# Mutating a nanobody against an AB hydrolase-1 domain-containing protein

The target, an AB hydrolase-1 domain-containing protein: MFDGFTLDRIDVGTATLRVRHGGSGPPIVLLHGHPRTHVTWQHVAPALAAEHTVVCPDLRGYGRSSKPPAGDDFSGYGKRAMAGDIVALMARLGHERFAVAGHDRGCYVAMRLALDHPSAVSHLAVLDGVPIGEALARADARFAARW

The starting nanobody, numbered sequentially like the target: QVQLVESGGGLVQAGGSLRLSCAASGRTSSILAMGWFRQAQGKEREFVATIIIILDKTYYTNSVKGRFTISRDDATNTVYLQMNSLKPEDTAIYYCAATNLVSFDYYNLESLYNYWGQGTQVTVSS

The predicted pose of the binder on its target:
């Protein structure tokens, strides 16, 4: 499934995230969509891990990550909270600057990251279709070439 | 699949102006940046300008700063290049390009752009 990856739970302050991570090299975080979990990356992440440190969290409220209260305004604040979780997660893993890719609704969190935390994001990618594996293999070659 | 169609090229006197358009169609929701490259006869294709759509952030090659302006219309997925104070050295085929992958350090690299138009000729006479 995620051969050679570690499965952790990491406390980022206001949430605790379940995270699969592995590989070595420039860091990339992969953000799943609704109603998915990090498992959506099960084929892509091992391919990327050959040349990258790959991080696949369950976003807050998804899978086995914690489910904090939503608050009073769900849409804008939800994406900002999720983006803040990812910055804190990557910092706990030793990465101040990283690439981010999103699929489906995960792309909105990825875009929010670039808007709110521009110094933390080196690359932004949006992945939009099936078969995910083949499309991301081509994107991986570009990341490797430009990282 | 994304298709890009350029328009607005032509012949213009030095000092004149031209506005290029690039209309994107197909699966445009994944496009993060659109921009322009140009290729003069006998030269390699070079970066001109790009706009990172979500950030509304523009970048220009030095030789066009202050003369060219890139802009976009969200409603029509169209990007424009307004070219003012044109010089004979601006003569080239202008290509529209788009990408779902952005490097914030290397936004000008041709290899990051997945989708390309057919090009439109711009000729600036003395």
């Amino acid at each position: 499934m995620f051969d050679g990856f570690t499965l952790d739970r990491i406390d980022v302050g206001t949430a605790t995230l379940r995270v699969r991570h592995g590989g070595s090299g420039p860091p990339i975080v992969l953000l799943h969509g609704h109603p998915r979990t990090h498992v959506t990356w099960q084929h892509v992440a091992p391919a990327l891990a050959a040349e990258h440190t790959v991080v696949c969290p369950d976003l807050r409220g998804y899978g086995r990550s914690s489910k904090p209260p939503a608050g009073d305004d769900f849409s804008g604040y939800g994406k900002r909270a999720m983006a803040g979780d990812i910055v804190a997660l990557m910092a706990r893993l030793g990465h101040e600057r990283f690439a981010v890719a999103g699929h489906d609704r995960g792309c909105y969190v990825a875009m929010r990251l670039a808007l709110d935390h521009p110094s933390a994001v080196s690359h932004l990618a949006v992945l939009d279709g099936v078969p995910i594996g083949e499309a991301l293999a081509r994107a991986d070659a570009r990341f490797a070439a430009r990282w | 699949q994304v298709q890009l169609v350029e328009s607005g090229g032509g012949l213009v006197q030095a000092g004149g102006s031209l506005r290029l358009s690039c209309a994107a169609s197909g699966r445009t929701s994944s496009i993060l940046a659109m921009g322009w490259f140009r290729q003069a006869q006998g030269k390699e294709r070079e970066f001109v300008a790009t706009i990172i759509i979500i950030l509304d952030k523009t970048y220009y090659t030095n030789s066009v700063k202050g003369r060219f302006t890139i802009s976009r219309d969200d409603a029509t997925n169209t990007v424009y290049l307004q070219m003012n104070s044109l010089k004979p050295e601006d003569t080239a085929i202008y290509y529209c390009a788009a990408t779902n992958l952005v490097s914030f350090d290397y936004y000008n690299l041709e290899s990051l752009y997945n989708y390309w138009g057919q090009g439109t000729q711009v000729t600036v006479s003395s």

All structures and changes in binding described here are computed predictions, and none has been confirmed by measurement.

## CDR2 and the target's helix

The first candidate is I54F. In the binder's CDR2, I54 rests against M111 and L115 of a target helix. With I54F applied, predicted binding is enhanced. F54 keeps these partners and also reaches target A114 and L124, while binder F104 trades its contact with target H123 for one with A114. The larger ring probably fills this hydrophobic patch more completely. I54F joins the parent sequence, the best design so far, against which each new candidate is compared.

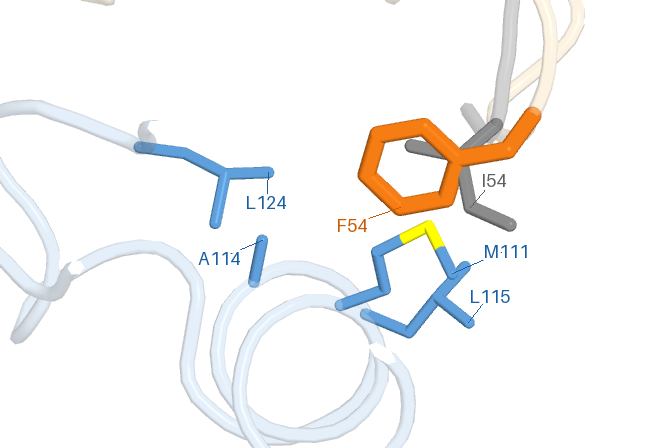
I54F beside target M111, A114, L115 and L124, with the old side chain gray, the new one orange and target residues blue. The close-ups each come from a single predicted structure, whose polar contacts are dashed; only those that persist from model to model count as bonds in the text.

## CDR3 along the target's strand

Next is S103G, at a CDR3 serine that lies against target H123. For this variant, the predicted strength of binding shrinks sharply, and no reliable pose emerges. Glycine removes the side chain and loosens the backbone, either of which could unsettle this stretch of CDR3.

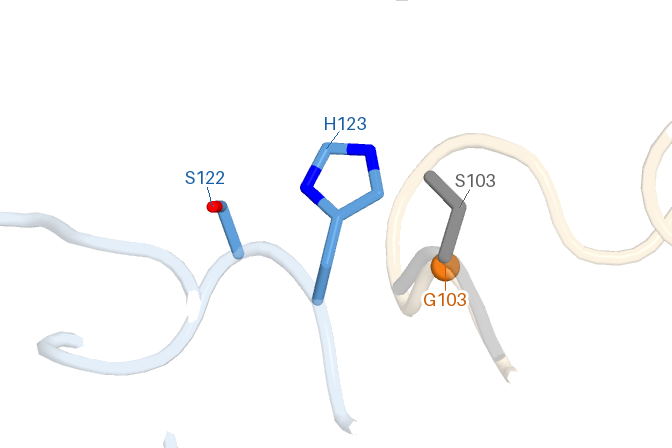
S103G overlaid on the parent's pose, near target S122 and H123.

S30Y+F104Y+L109G changes binder S30, which grazes target V126 and D128; F104, which contacts A114 and V121 and pairs its backbone with S122; and L109, which leans on R146. In the modelled complex, the variant is predicted to bind far less favorably than the parent sequence. Y30 settles against target C107, V126 and D128, and the backbone of binder S111 and L112 bonds to target R142. However, Y104 loses A114 and G109 has no lasting partner. These losses may outweigh the gains, though no single mutation can be blamed.

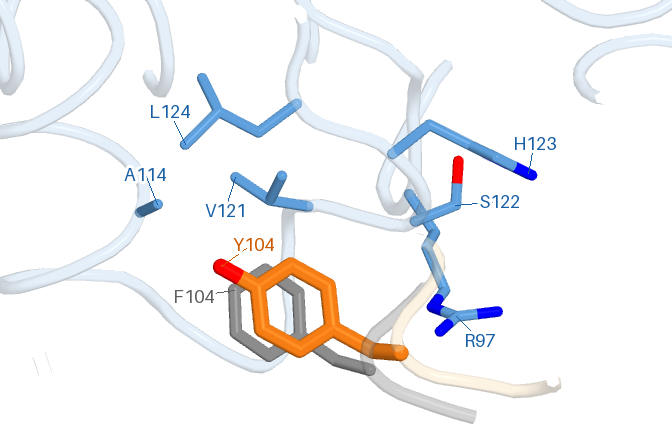
F104Y among target R97, A114 and V121 to L124.

F104R alone replaces the ring that touches target A114 and V121. When introduced into this binder, it is predicted to impair binding severely, and the complex cannot be placed with confidence. A positive charge probably suits neither these nonpolar neighbors nor the nearby target R97.

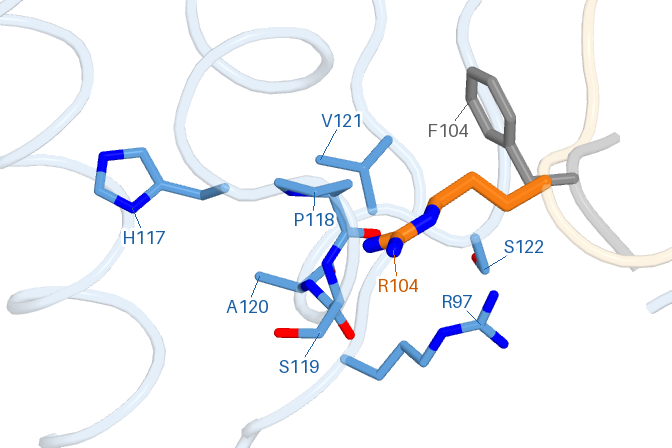
F104R overlaid on the parent's pose, near target R97 and H117 to S122.

L32K+F104Q+D105Q alters the same ring, along with binder L32, which covers target L124, A125 and V126, and D105, which forms a salt bridge with target R97. With these mutations applied, binding is expected to be much reduced. The pose is uncertain, so we can only suspect the combined cost of making hydrophobic residues polar and removing a charge pair.

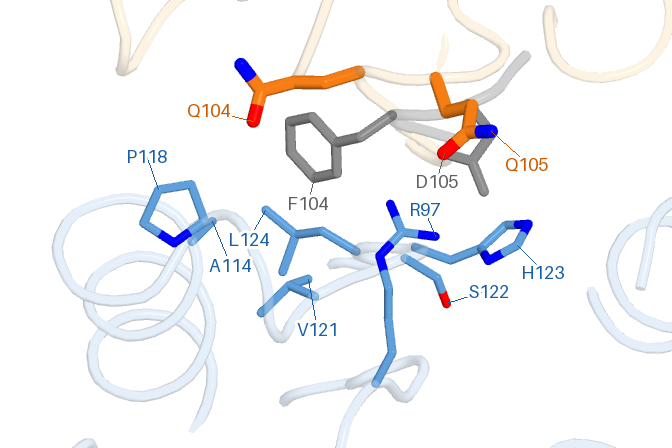
F104Q and D105Q overlaid on the parent's pose, near target R97, A114 and V121 to L124.

S103M puts a long side chain in place of the serine beside target H123. For this variant, the computed strength of binding falls steeply, again without a dependable pose. Since both glycine and methionine fare badly, the site may need serine's particular combination of small size and a hydroxyl.

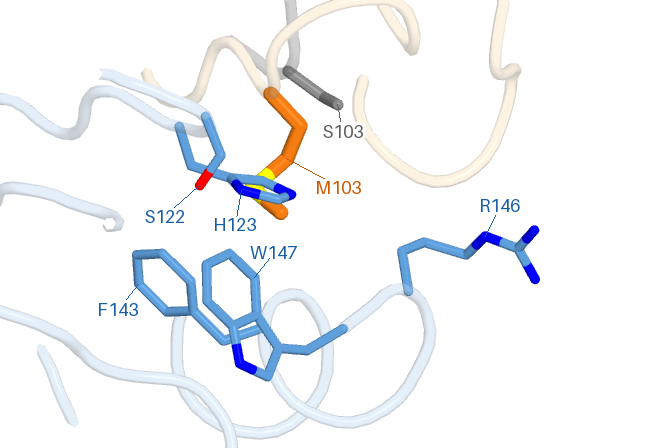
S103M overlaid on the parent's pose, with target S122, H123, F143, R146 and W147.

## The region around target R146

In D56G+L109E+N114E, only binder L109 starts with a steady partner, target R146. In the modelled complex, the variant is predicted to bind more favorably than the parent sequence. E109 forms a salt bridge with R146, E114 brushes target R142, and G56 makes no lasting contact, while binder F104 slips away from target A114. Pairing an acid with the arginine is a plausible source of the gain, although it is not tested alone. All three mutations are carried forward.

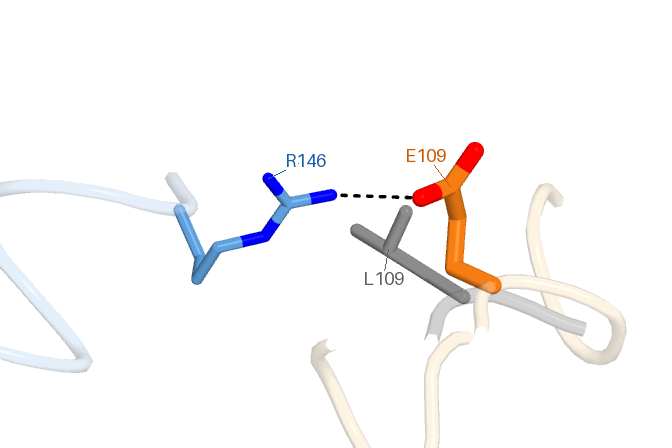
L109E beside target R146.

Now consider R27W+L101Y+S111D. Binder R27 forms a salt bridge with target D128, L101 nestles against A125, F143 and W147, and S111 only skims R146. Together, the mutations are predicted to impair binding. D111 gains a salt bridge with R146, which binder L112 now also touches. But W27 gives up its charge pair for contact with target G129, and Y101 keeps A125 while exchanging the aromatic partners for R142. The new salt bridge apparently does not repay these losses, and the parent sequence stays.

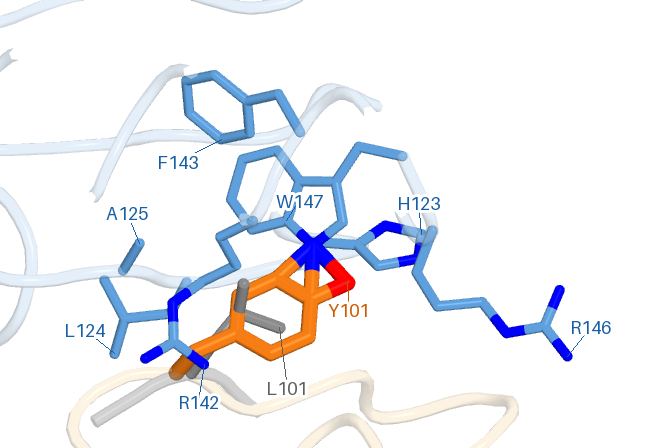
L101Y among target H123 to A125, R142, F143, R146 and W147.

S30A+T99V+S103A removes hydroxyls from the binder. S30 lightly touches target V126 and D128, T99 grazes R142, and S103 in the current parent hydrogen-bonds to H123. With these mutations applied, predicted binding is greatly reduced, and no trustworthy pose is found. Losing the bond to H123 would fit the earlier results at position 103, but the other mutations may contribute.

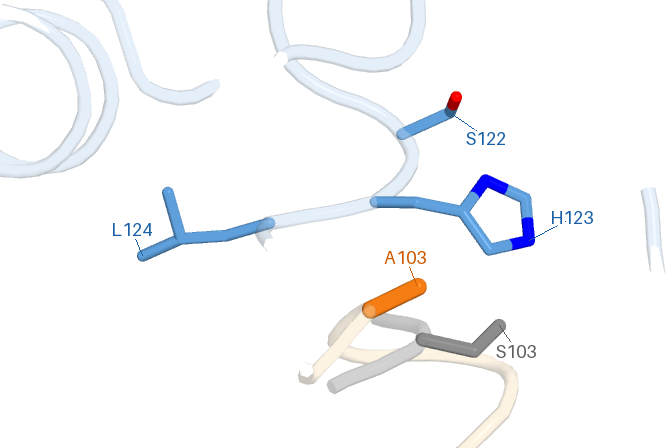
S103A overlaid on the parent's pose, beside target S122, H123 and L124.

L55M+Y106D+N108S+S111R spans CDR2 and CDR3. Binder L55 rests on target L115, S111 skims R146, and Y106 and N108 have no regular partners. For this variant, the predicted strength of binding grows. M55 keeps L115, D106 and S108 remain without steady contacts, and R111 hydrogen-bonds to the backbone of target R146 and W147. Binder F104 also gains contact with target A114 and S122. Arginine's length and hydrogen-bond donors may help secure this end of the target, though the credit belongs to the set. All four mutations enter the parent sequence.

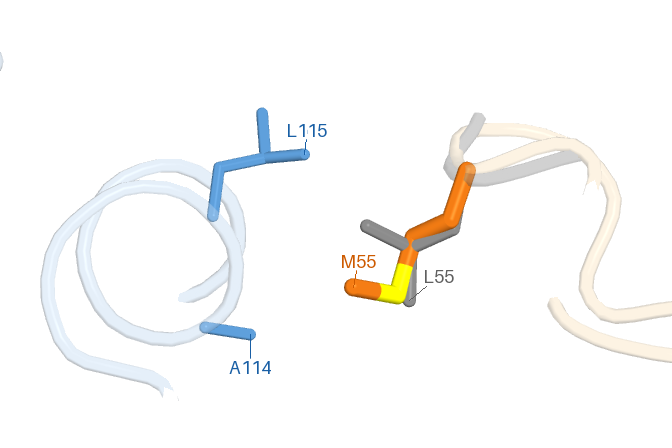
L55M beside target A114 and L115.

## The strand and its flanks

L101Q+V102I+F104T+E114W lies wholly in CDR3. Binder L101 now contacts target A125, R146 and W147, and V102 pairs its backbone with L124. F104 covers A114 and V121 to L124, while E114 forms a salt bridge with R146.

In complex with the target, the variant is predicted to bind much less favorably than the parent sequence. Q101 hydrogen-bonds to target W147, I102 adds packing against L124, T104 hydrogen-bonds to R97 and the backbone of V121 and S122, and W114 lies against R142 and R146. Yet the ring's broad coverage and the salt bridge are gone. Binder L32 also loses target A125, and N100 and L112 lose their bonds to R146. The new polar contacts seem a poor substitute.

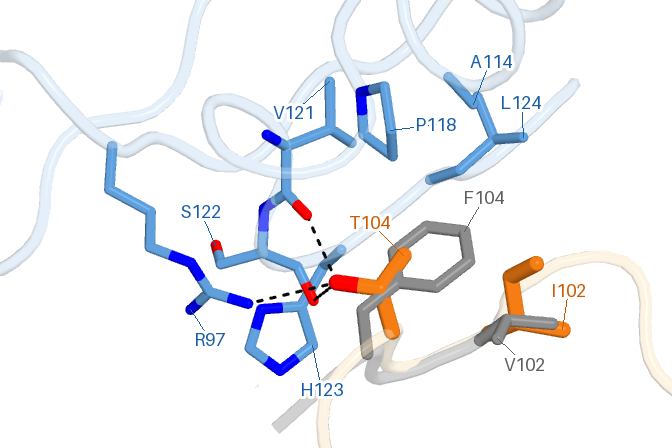
F104T and V102I near target R97, A114 and V121 to L124.

R27G+F54L+L101F+D105N affects the salt bridges from binder R27 to target D128 and from D105 to R97. It also changes F54, which touches target M111, L115 and L124, and L101, beside A125, R146 and W147. When introduced together, the mutations are expected to impair binding heavily. F101 adds target H123, but G27 has no stable contact, L54 no longer reaches L124, and N105 keeps only a hydrogen bond to R97. Binder L112 also loses its bond to R146. Weaker charge pairing and a less filled hydrophobic patch probably share the blame.

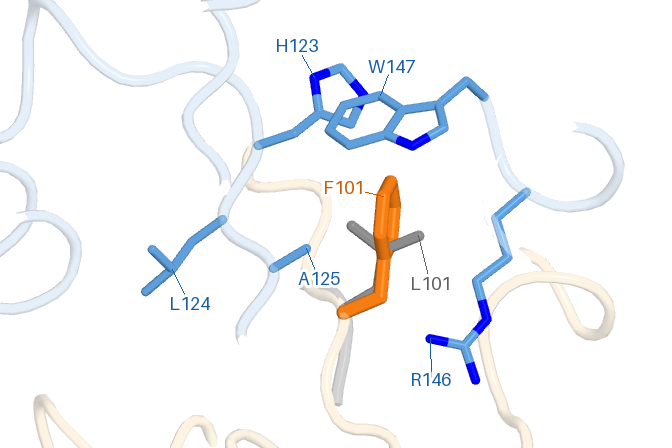
L101F among target H123 to A125, R146 and W147.

N100V+S103H+F104W+D105S rewrites much of the segment along the target strand. Binder N100 bonds to the backbone of target V126 and to R146, S103 bonds to H123, F104 spreads over A114 and V121 to L124, and D105 pairs with R97. With this set applied, predicted binding is far weaker. No convincing pose results, so we cannot tell whether lost polar bonds or added bulk matter more.

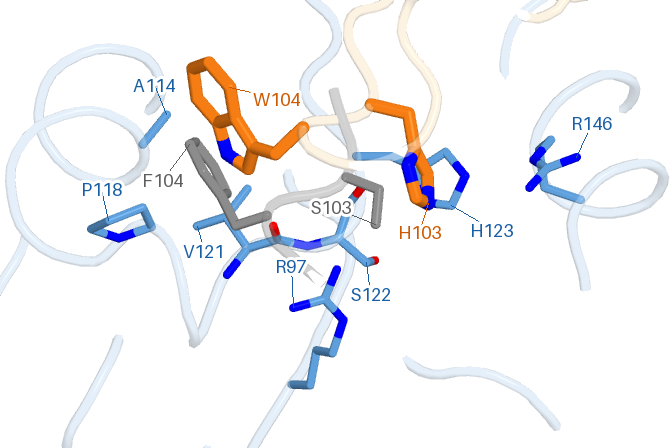
F104W and S103H near target R97, A114, V121 to H123 and R146.

F54M+N100V+L112E changes binder F54 on target M111, L115 and L124; N100, with its bonds to V126 and R146; and L112, whose backbone bonds to R146. For this variant, the modelled strength of binding drops markedly. M54 retains only M111, and V100 merely grazes target L124 to V126. Binder S103 loses target H123, and F104 loses some contact with S122. E112 adds packing and a salt bridge to R146, but that apparently cannot offset a looser hold on the strand and helix.

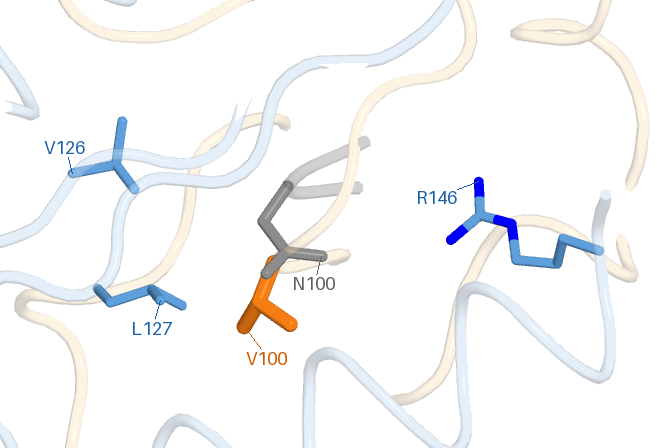
N100V beside target V126, L127 and R146.

In M55G+V102N+D105Q, the original binder residues supply contact with target L115, backbone pairing with L124 and the salt bridge to R97, respectively. The variant is computed to bind far less favorably than the parent sequence and has no well-defined pose. Glycine cannot cover L115, asparagine favors strands less than valine does, and glutamine lacks a charge. Any of these could matter.

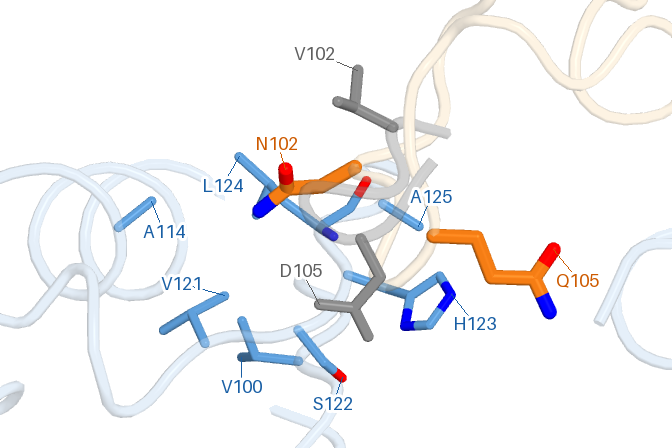
V102N and D105Q overlaid on the parent's pose, near target V100, A114 and V121 to A125.

## The CDR3 backbone beside target R146

L112E alone changes a binder residue whose backbone hydrogen-bonds to target R146. When introduced into this binder, it is predicted to impair binding strongly. E112 keeps that bond and adds packing and a salt bridge with R146, while binder R27 gains contact with target V130. However, binder N100 loses hydrogen bonds to R146 and the V126 backbone, and L101 loses target W147. The glutamate may draw R146 out of an existing network, so an extra salt bridge need not be a net gain.

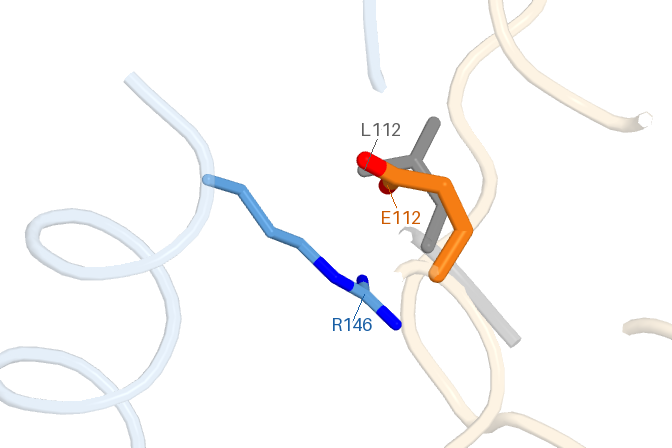
L112E beside target R146.

## What the predictions favor

The best design carries I54F, L55M, D56G, Y106D, N108S, L109E, S111R and N114E. It is predicted to bind far better than the starting nanobody, with a confidently modelled interface.

Its sequence: QVQLVESGGGLVQAGGSLRLSCAASGRTSSILAMGWFRQAQGKEREFVATIIIFMGKTYYTNSVKGRFTISRDDATNTVYLQMNSLKPEDTAIYYCAATNLVSFDDYSEERLYEYWGQGTQVTVSS

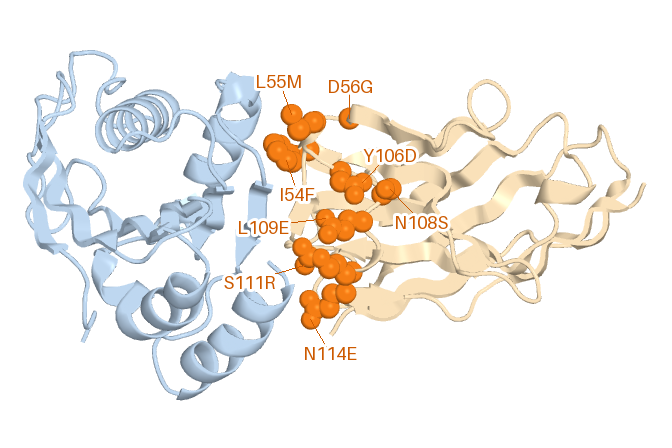
The final complex, with the target pale blue, the binder pale orange and side chains that differ from the start as orange spheres.

The predictions favor a CDR3 whose backbone, at N100, V102 and F104, pairs with target V126, L124 and S122. Along that segment, they favor asparagine at 100 and serine at 103 for hydrogen bonding, leucine at 101 against target A125 and W147, and phenylalanine at 104 over A114 and V121. Hydrophobic cover continues with binder L32 on the strand and F54 and M55 on the helix.

Around this core, the favored design pairs binder R27 with target D128, D105 with R97, and E114 with R146, while binder R111 bonds to the backbone of target R146 and W147. These preferences are less certain, since they rest on combined mutations. Binder E109 came with a predicted gain, but its salt bridge is not among the final contacts.

The clearest things to avoid, each tested alone, are glycine or methionine at binder position 103, arginine at 104 and glutamate at 112. More broadly, the predictions disfavor new contacts that come at the expense of the strand's hydrogen bonds or the hydrophobic packing beside it.